Side-chain replacements in a nanobody against a bacteriophage protein

The target was a bacteriophage protein from Burkholderia multivorans.

Target sequence: MSLTPYMERPLNGGVQKLYRFENGFGASVVQHEFSYGGDTGQWELAVIRFDGDEWYLEYGTDITDDVIGRLDWDEVESLLSQISALQSA

Starting nanobody, numbered sequentially along the chain: EVQLVESGGGLVQPGGSLTLSCAASGFTFDYEAMAWYRQAPGKKRELVAAINRNNKTYYMDSVKGRFTISRDNAKNSVYLQMNSLRAEDTAVYYCARADDQTLVPSSWGQGTLVTVSS

Modelled complex:
Amino acid sequence: MSLTPYMERPLNGGVQKLYRFENGFGASVVQHEFSYGGDTGQWELAVIRFDGDEWYLEYGTDITDDVIGRLDWDEVESLLSQISALQSA
Amino acid sequence: EVQLVESGGGLVQPGGSLTLSCAASGFTFDYEAMAWYRQAPGKKRELVAAINRNNKTYYMDSVKGRFTISRDNAKNSVYLQMNSLRAEDTAVYYCARADDQTLVPSSWGQGTLVTVSS
Repeated sequence: MSLTPYMERPLNGGVQKLYRFENGFGASVVQHEFSYGGDTGQWELAVIRFDGDEWYLEYGTDITDDVIGRLDWDEVESLLSQISALQSA
Repeated sequence: EVQLVESGGGLVQPGGSLTLSCAASGFTFDYEAMAWYRQAPGKKRELVAAINRNNKTYYMDSVKGRFTISRDNAKNSVYLQMNSLRAEDTAVYYCARADDQTLVPSSWGQGTLVTVSS
């Protein structure tokens, strides 16, 4: 599994990291002053689905039906691994 | 056309309470985050509170414990209950449609003025 972001960009005074996997899924991982735990260096993750160069939030997986906040990086990596293992749509 | 119409602003004494309402139309309300921003004279517009489609809430630190955001998807409406109001809460309050994760606003209402003064 690659932990290199597909894209990394500024967001709300912090950062957004996008991850893309070959199964068509990915993750949007954010840290900013409003994200859950962002003021203490923790991360918030959402599962996304890619369609070409576009991506969309995907709440229909067994991993989560919402955003997940207050993650340390090890927890983010665990979730990225789970997302990369999802069966292709 | 997206429309966001705020109401409920007014003049209130310190320590008082107000409830702001925002009626939304022109988009699929249930799929979007909704937010309240405020702008005091001479200051930048700042995020006050947001609520995602699953009712996960976000608050700026200075309003935590005093303000409560909620939504009613059957009425296409979002609310801000403001308690224990302070003079620094004086601002024009704006309803916004926002991205469900990033909270980046995409549409704005016209605003409703809240004045907290003796």

Nothing was measured at the bench; all structures and effects on binding were computed predictions.

The first round put arginine in place of Lys56, in the binder's CDR2. The starting design could not be placed reliably on the target, so the lysine's partners were unknown. The prediction was that the replacement likely left complex formation about unchanged. The arginine lay against target Tyr36, formed a salt bridge with Asp66 and hydrogen-bonded to the backbone of Val67. These contacts brought no evident advantage, and the starting design remained the current lead.

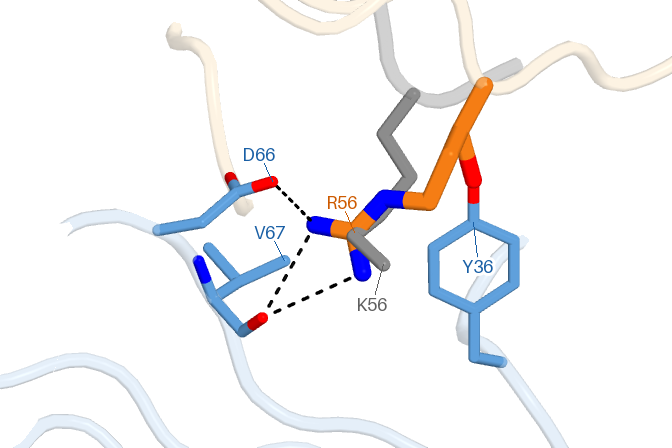
Arginine (orange) in place of binder Lys56 (gray), with target Tyr36, Asp66 and Val67 in blue. The close-ups each come from a single predicted structure, whose polar contacts are dashed; only those that persist from model to model count as bonds in the text.

The second round put asparagine in place of Asp100 in CDR3, another residue whose starting contacts were uncertain. With asparagine installed, the nanobody was predicted to be a superior binder, and it became the current lead. The new amide hydrogen-bonded to target Tyr59. Asparagine is nearly the same shape as aspartate, so the gain probably came from removing a negative charge near the target's acidic Asp66.

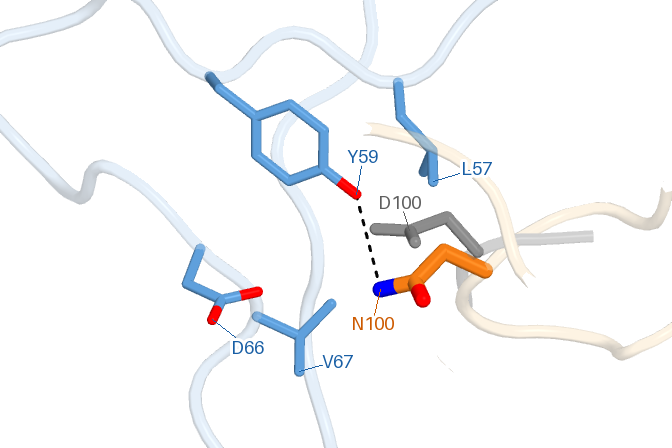
Asparagine in place of binder Asp100, with target Leu57, Tyr59, Asp66 and Val67.

The third round tried asparagine in place of Gln101 in CDR3. The glutamine hydrogen-bonded to target Glu44 and to both the side chain and backbone of Ser28, and rested against Ser28, Val30 and Leu57. The variant offered no real gain or loss in predicted binding and was not carried forward. Asparagine gave up the backbone bond but kept those to the Ser28 and Glu44 side chains, and touched Ala46 and Leu57. Elsewhere, binder Leu47 met target Phe34, and the backbone of binder Thr102 bonded to target His32. The shorter amide apparently did much the same job.

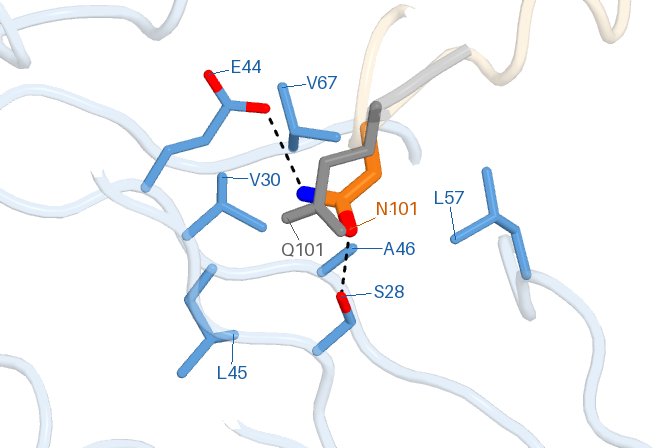
Asparagine in place of binder Gln101, with target Ser28, Val30, Glu44, Ala46 and Leu57.

The fourth round put tyrosine in place of Arg53 in CDR2. The arginine lay against target Tyr59 and Asp66, formed a salt bridge with Asp66 and hydrogen-bonded to the backbone of Asp65. Relative to the current lead, tyrosine seemed in the model to disfavor complex formation. It preserved the Tyr59 and Asp65 contacts but not those with Asp66, and binder Tyr31 parted from target Tyr59. New contacts from binder Leu47 to target Phe34, and from binder Lys56 to target Asp66 and Val67, apparently could not make up for the missing ion pair.

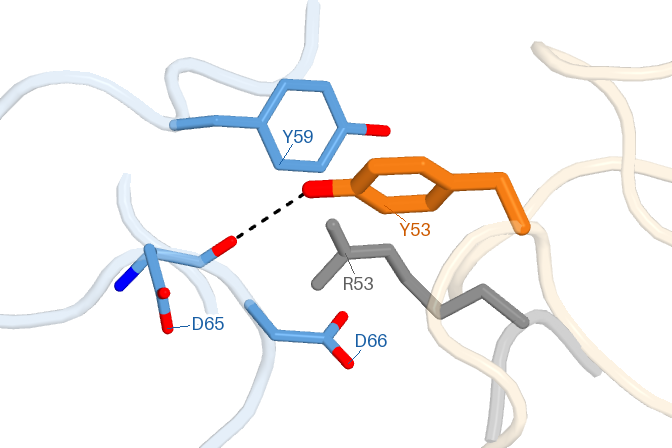
Tyrosine in place of binder Arg53, with target Tyr59, Asp65 and Asp66.

The fifth round tried histidine in place of the same Arg53, the partner of target Tyr59, Asp65 and Asp66. After this replacement, the binder was predicted to hold the target more loosely than the current lead did. Histidine touched and hydrogen-bonded to Tyr59 but reached neither aspartate. Binder Tyr31 again lost its contact, while binder Leu47 and Met60 met target Phe34 and the backbone of binder Thr57 bonded to target Tyr36. A short, mostly neutral ring was probably a poor substitute for a long cation beside these acids.

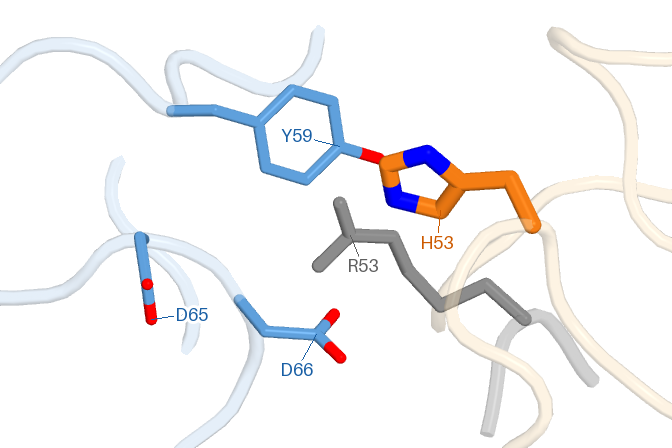
Histidine in place of binder Arg53, with target Tyr59, Asp65 and Asp66.

The sixth round put serine in place of Lys56. In the current lead, this binder lysine lay along target Tyr36 and hydrogen-bonded to the backbone of Phe34. According to the prediction, serine likely disfavored complex formation, and lysine stayed. Serine touched Tyr36 and hydrogen-bonded to it, but the bond to Phe34 was gone. Since arginine had been tolerated in the starting design, the position seemed to prefer length, positive charge or both.

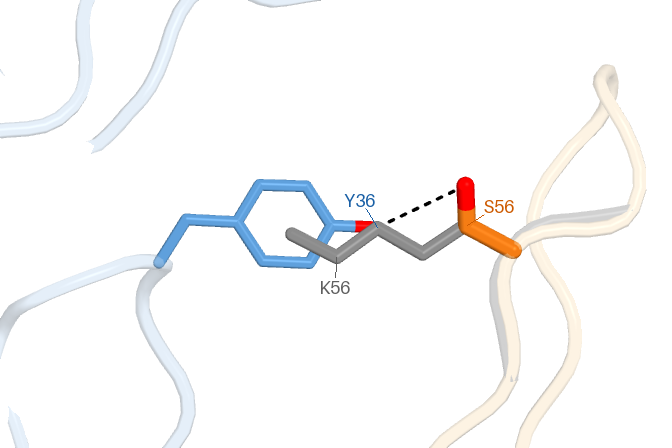
Serine in place of binder Lys56 beside target Tyr36, with the earlier binder superimposed on the new pose.

The seventh round put methionine in place of Arg53, the binder residue that lay against target Tyr59 and paired with Asp66. With methionine installed, the nanobody was expected to be a far inferior binder. The model found no dependable arrangement for the complex, so new contacts could not be read. Methionine is long and flexible but uncharged, and its result, alongside those of tyrosine and histidine, suggested that arginine's charged tip mattered.

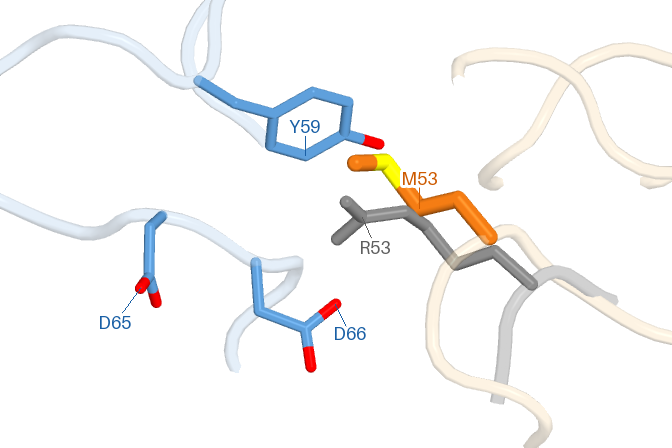
Methionine in place of binder Arg53, with target Tyr59, Asp65 and Asp66.

The eighth round tried tryptophan in place of Asn100, the CDR3 residue hydrogen-bonded to target Tyr59. The tryptophan variant was one to drop, with far worse predicted binding. Its position on the target was too uncertain to interpret. The indole may have been too bulky for a site that suited a small, neutral amide.

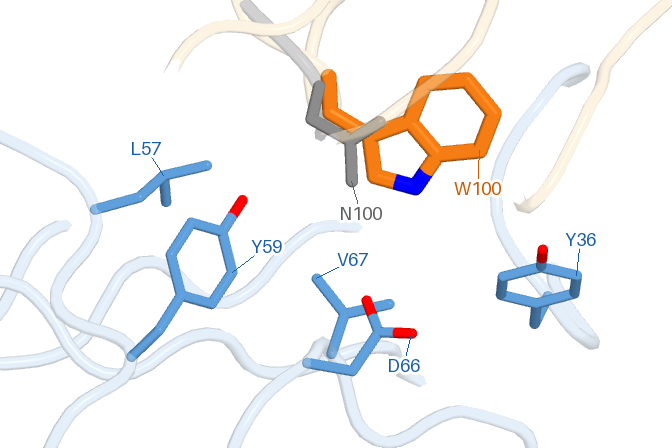
Tryptophan in place of binder Asn100, with target Tyr36, Leu57, Tyr59, Asp66 and Val67.

The ninth round put arginine in place of Asn52 in CDR2, where the asparagine hydrogen-bonded to target Tyr36. Relative to the current lead, arginine was predicted to favor complex formation strongly. This variant, which also carried Asn100, became the current lead. The arginine lay against Tyr36, hydrogen-bonded to the backbone of target Phe34 and formed a salt bridge with Glu44, while binder Asn54 took up a hydrogen bond to Tyr36. The likely advantage was that the longer side chain brought a positive charge to an acid that asparagine had not engaged.

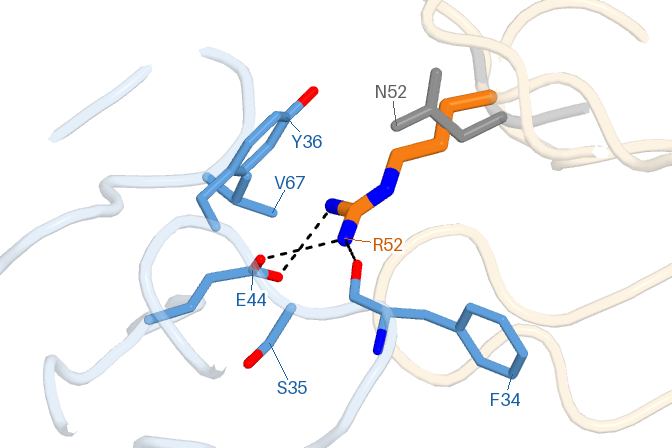
Arginine in place of binder Asn52, with target Phe34, Ser35, Tyr36 and Glu44.

The tenth round tried glutamate in place of Gln101. The binder's glutamine now hydrogen-bonded to the side chain and backbone of target Ser28 and rested against Ser28 and Val30. After the replacement, the binder's modelled hold on the target was looser than that of the current lead. Glutamate bonded to Ser28 and the Ala46 backbone and touched Val30, Glu44, Ala46 and Val67, but its charge sat close to that of Glu44. Binder Arg53 also lost its close packing with target Asp66. Repulsion between the carboxylates probably outweighed the broader contact.

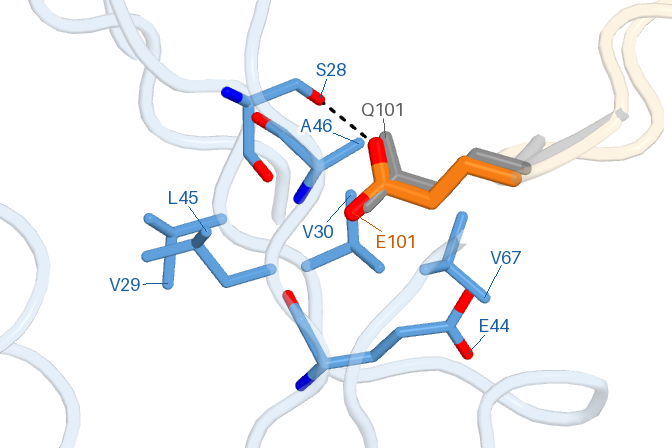
Glutamate in place of binder Gln101, with target Ser28, Val30, Glu44, Ala46 and Val67.

The eleventh round put tyrosine in place of Gln101, exchanging the amide that sat against target Ser28 and Val30 for an aromatic ring. The computed result was that tyrosine likely disfavored complex formation by a wide margin. No trustworthy binding geometry emerged. A large, rigid ring plausibly did not fit against the target's strands where either amide had.

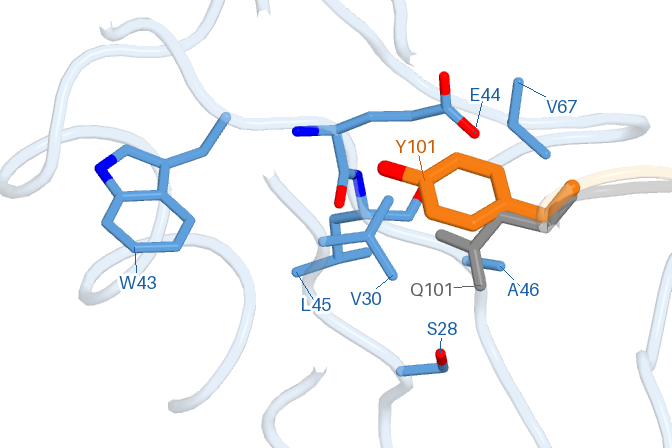
Tyrosine in place of binder Gln101, superimposed on the earlier design's pose, with target Ser28, Val30, Glu44 and Ala46.

The twelfth round tried glutamine in place of Arg52, which linked the binder to target Phe34, Tyr36 and Glu44. With glutamine installed, the nanobody was predicted to be a much poorer binder, and the model could not settle how it sat on the target. Glutamine can donate hydrogen bonds but is shorter and cannot form a salt bridge, which suggested that polarity alone was insufficient.

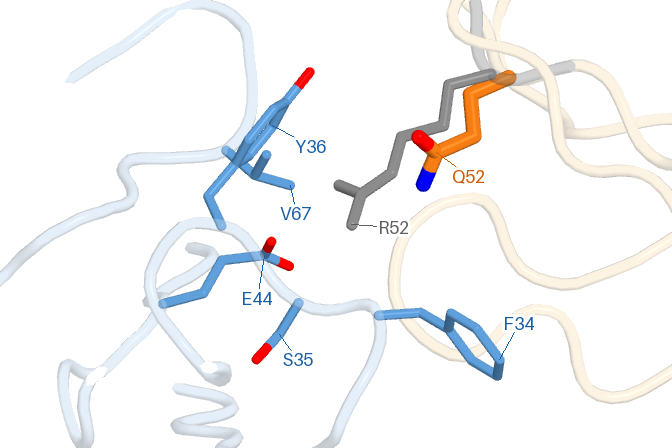
Glutamine in place of binder Arg52, with target Phe34, Ser35, Tyr36 and Glu44.

The thirteenth round put leucine in place of Arg52, whose side chain ran along target Tyr36 and paired with Glu44. The leucine variant was dropped, as it bound far worse in the prediction. Leucine only grazed Tyr36, and binder Arg53 no longer nestled against target Asp66. A short, branched hydrocarbon apparently reproduced neither arginine's polar bonds nor its fit against the ring.

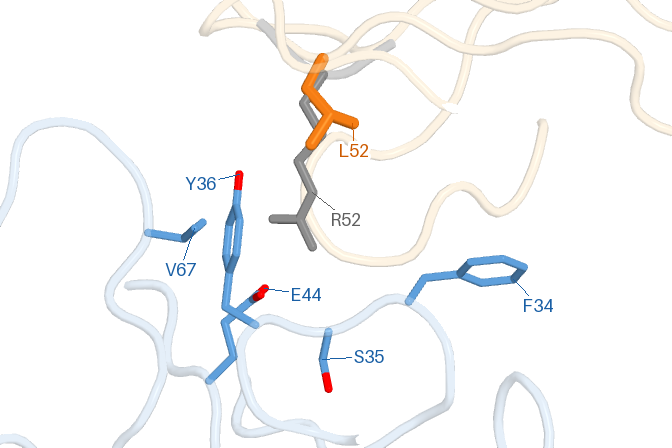
Leucine in place of binder Arg52, with target Phe34, Tyr36, Glu44 and Val67.

The fourteenth round tried leucine in place of Gln101, the binder's contact with target Ser28 and Val30. Relative to the current lead, leucine seemed in the model to disfavor complex formation severely, and no contacts could be assigned with confidence. Although valine is a natural neighbor for leucine, a nonpolar side chain could not hydrogen-bond to Ser28, and this was the probable cost.

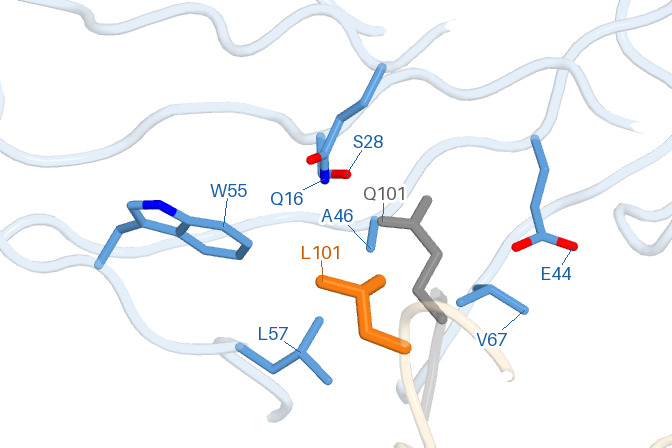
Leucine in place of binder Gln101, with target Ser28, Glu44, Ala46 and Leu57.

The fifteenth round put aspartate in place of Gln101, again changing the residue bonded to target Ser28. After this replacement, the binder was expected to hold the target far more loosely than the current lead did. The geometry of the complex remained unresolved. The similarly sized asparagine had been tolerated, albeit before Arg52 was introduced, so negative charge near target Glu44 was a likelier cause than shortness alone.

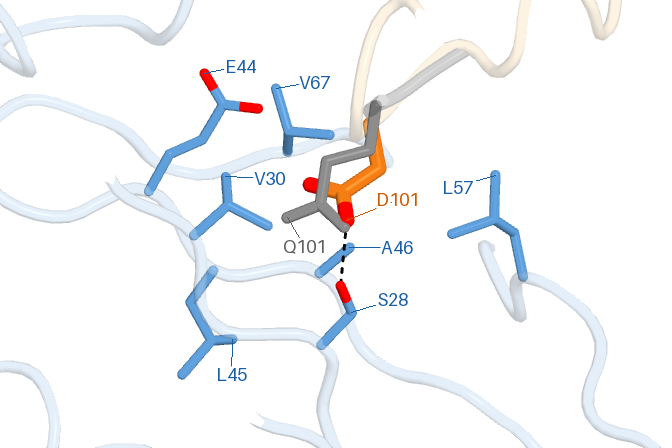
Aspartate in place of binder Gln101, with target Ser28, Val30, Glu44 and Ala46.

The sixteenth round tried aspartate in place of Arg52, the binder's partner for target Phe34, Tyr36 and Glu44. By prediction, aspartate likely disfavored complex formation to a large degree. It made only a hydrogen bond to Tyr36. Binder Asn54 lost its bond to target Tyr36 and binder Asn100 its bond to target Asp66, although binder Gln101 gained contacts with target Glu44 and Val67. Reversing the charge removed the salt bridge and probably unsettled the surrounding hydrogen bonds.

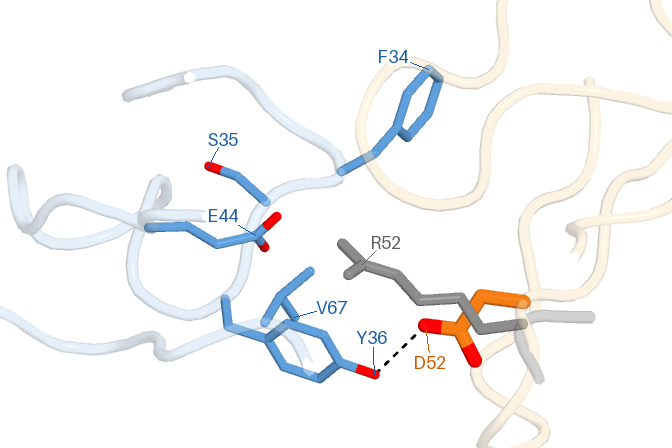
Aspartate in place of binder Arg52, with target Phe34, Tyr36, Glu44 and Val67.

The best design overall came from the ninth round, with arginine in place of Asn52 and asparagine in place of Asp100. It was predicted to bind far better than the start, and its interface was modelled with moderate confidence.

Final sequence: EVQLVESGGGLVQPGGSLTLSCAASGFTFDYEAMAWYRQAPGKKRELVAAIRRNNKTYYMDSVKGRFTISRDNAKNSVYLQMNSLRAEDTAVYYCARADNQTLVPSSWGQGTLVTVSS

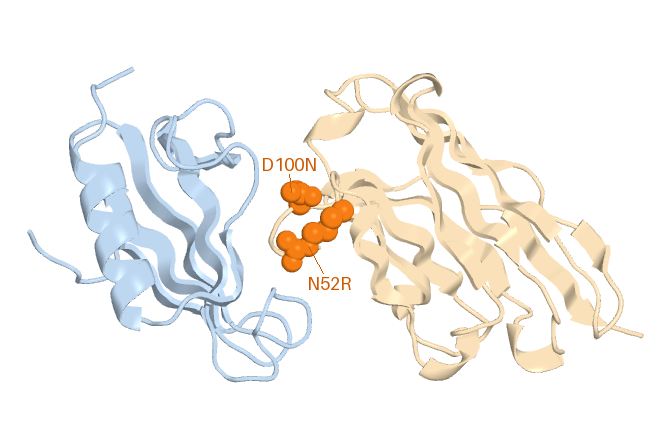
The final complex, with the target pale blue, the binder pale orange, and the side chains of binder Arg52 and Asn100 as orange spheres.

The predictions favored a binder whose CDR2 met the target's acids with long, positive side chains: Arg52 for target Glu44 and Arg53 for target Asp66. Around them, binder Asn54 hydrogen-bonded to target Tyr36 and Asp66, and a long basic residue at binder position 56 lay against Tyr36. In CDR3 they favored neutral amides, with Asn100 facing target Tyr59 and Asp66, and glutamine at position 101 facing target Ser28 and Val30; asparagine served about equally there in the one setting tried. Other contacts, never varied, came from binder Tyr31 on target Tyr59, binder Tyr58 and Leu103 on target Phe34, and binder Thr102 on target Leu11 and Asn12.

On the binder, the predictions argued against giving up either arginine, shortening position 56 to serine, placing an acid at 52, 100 or 101, and exchanging the CDR3 amides at 100 and 101 for aromatic or nonpolar side chains. Matching the target's charges and hydrogen-bonding groups appeared to matter more than adding contact.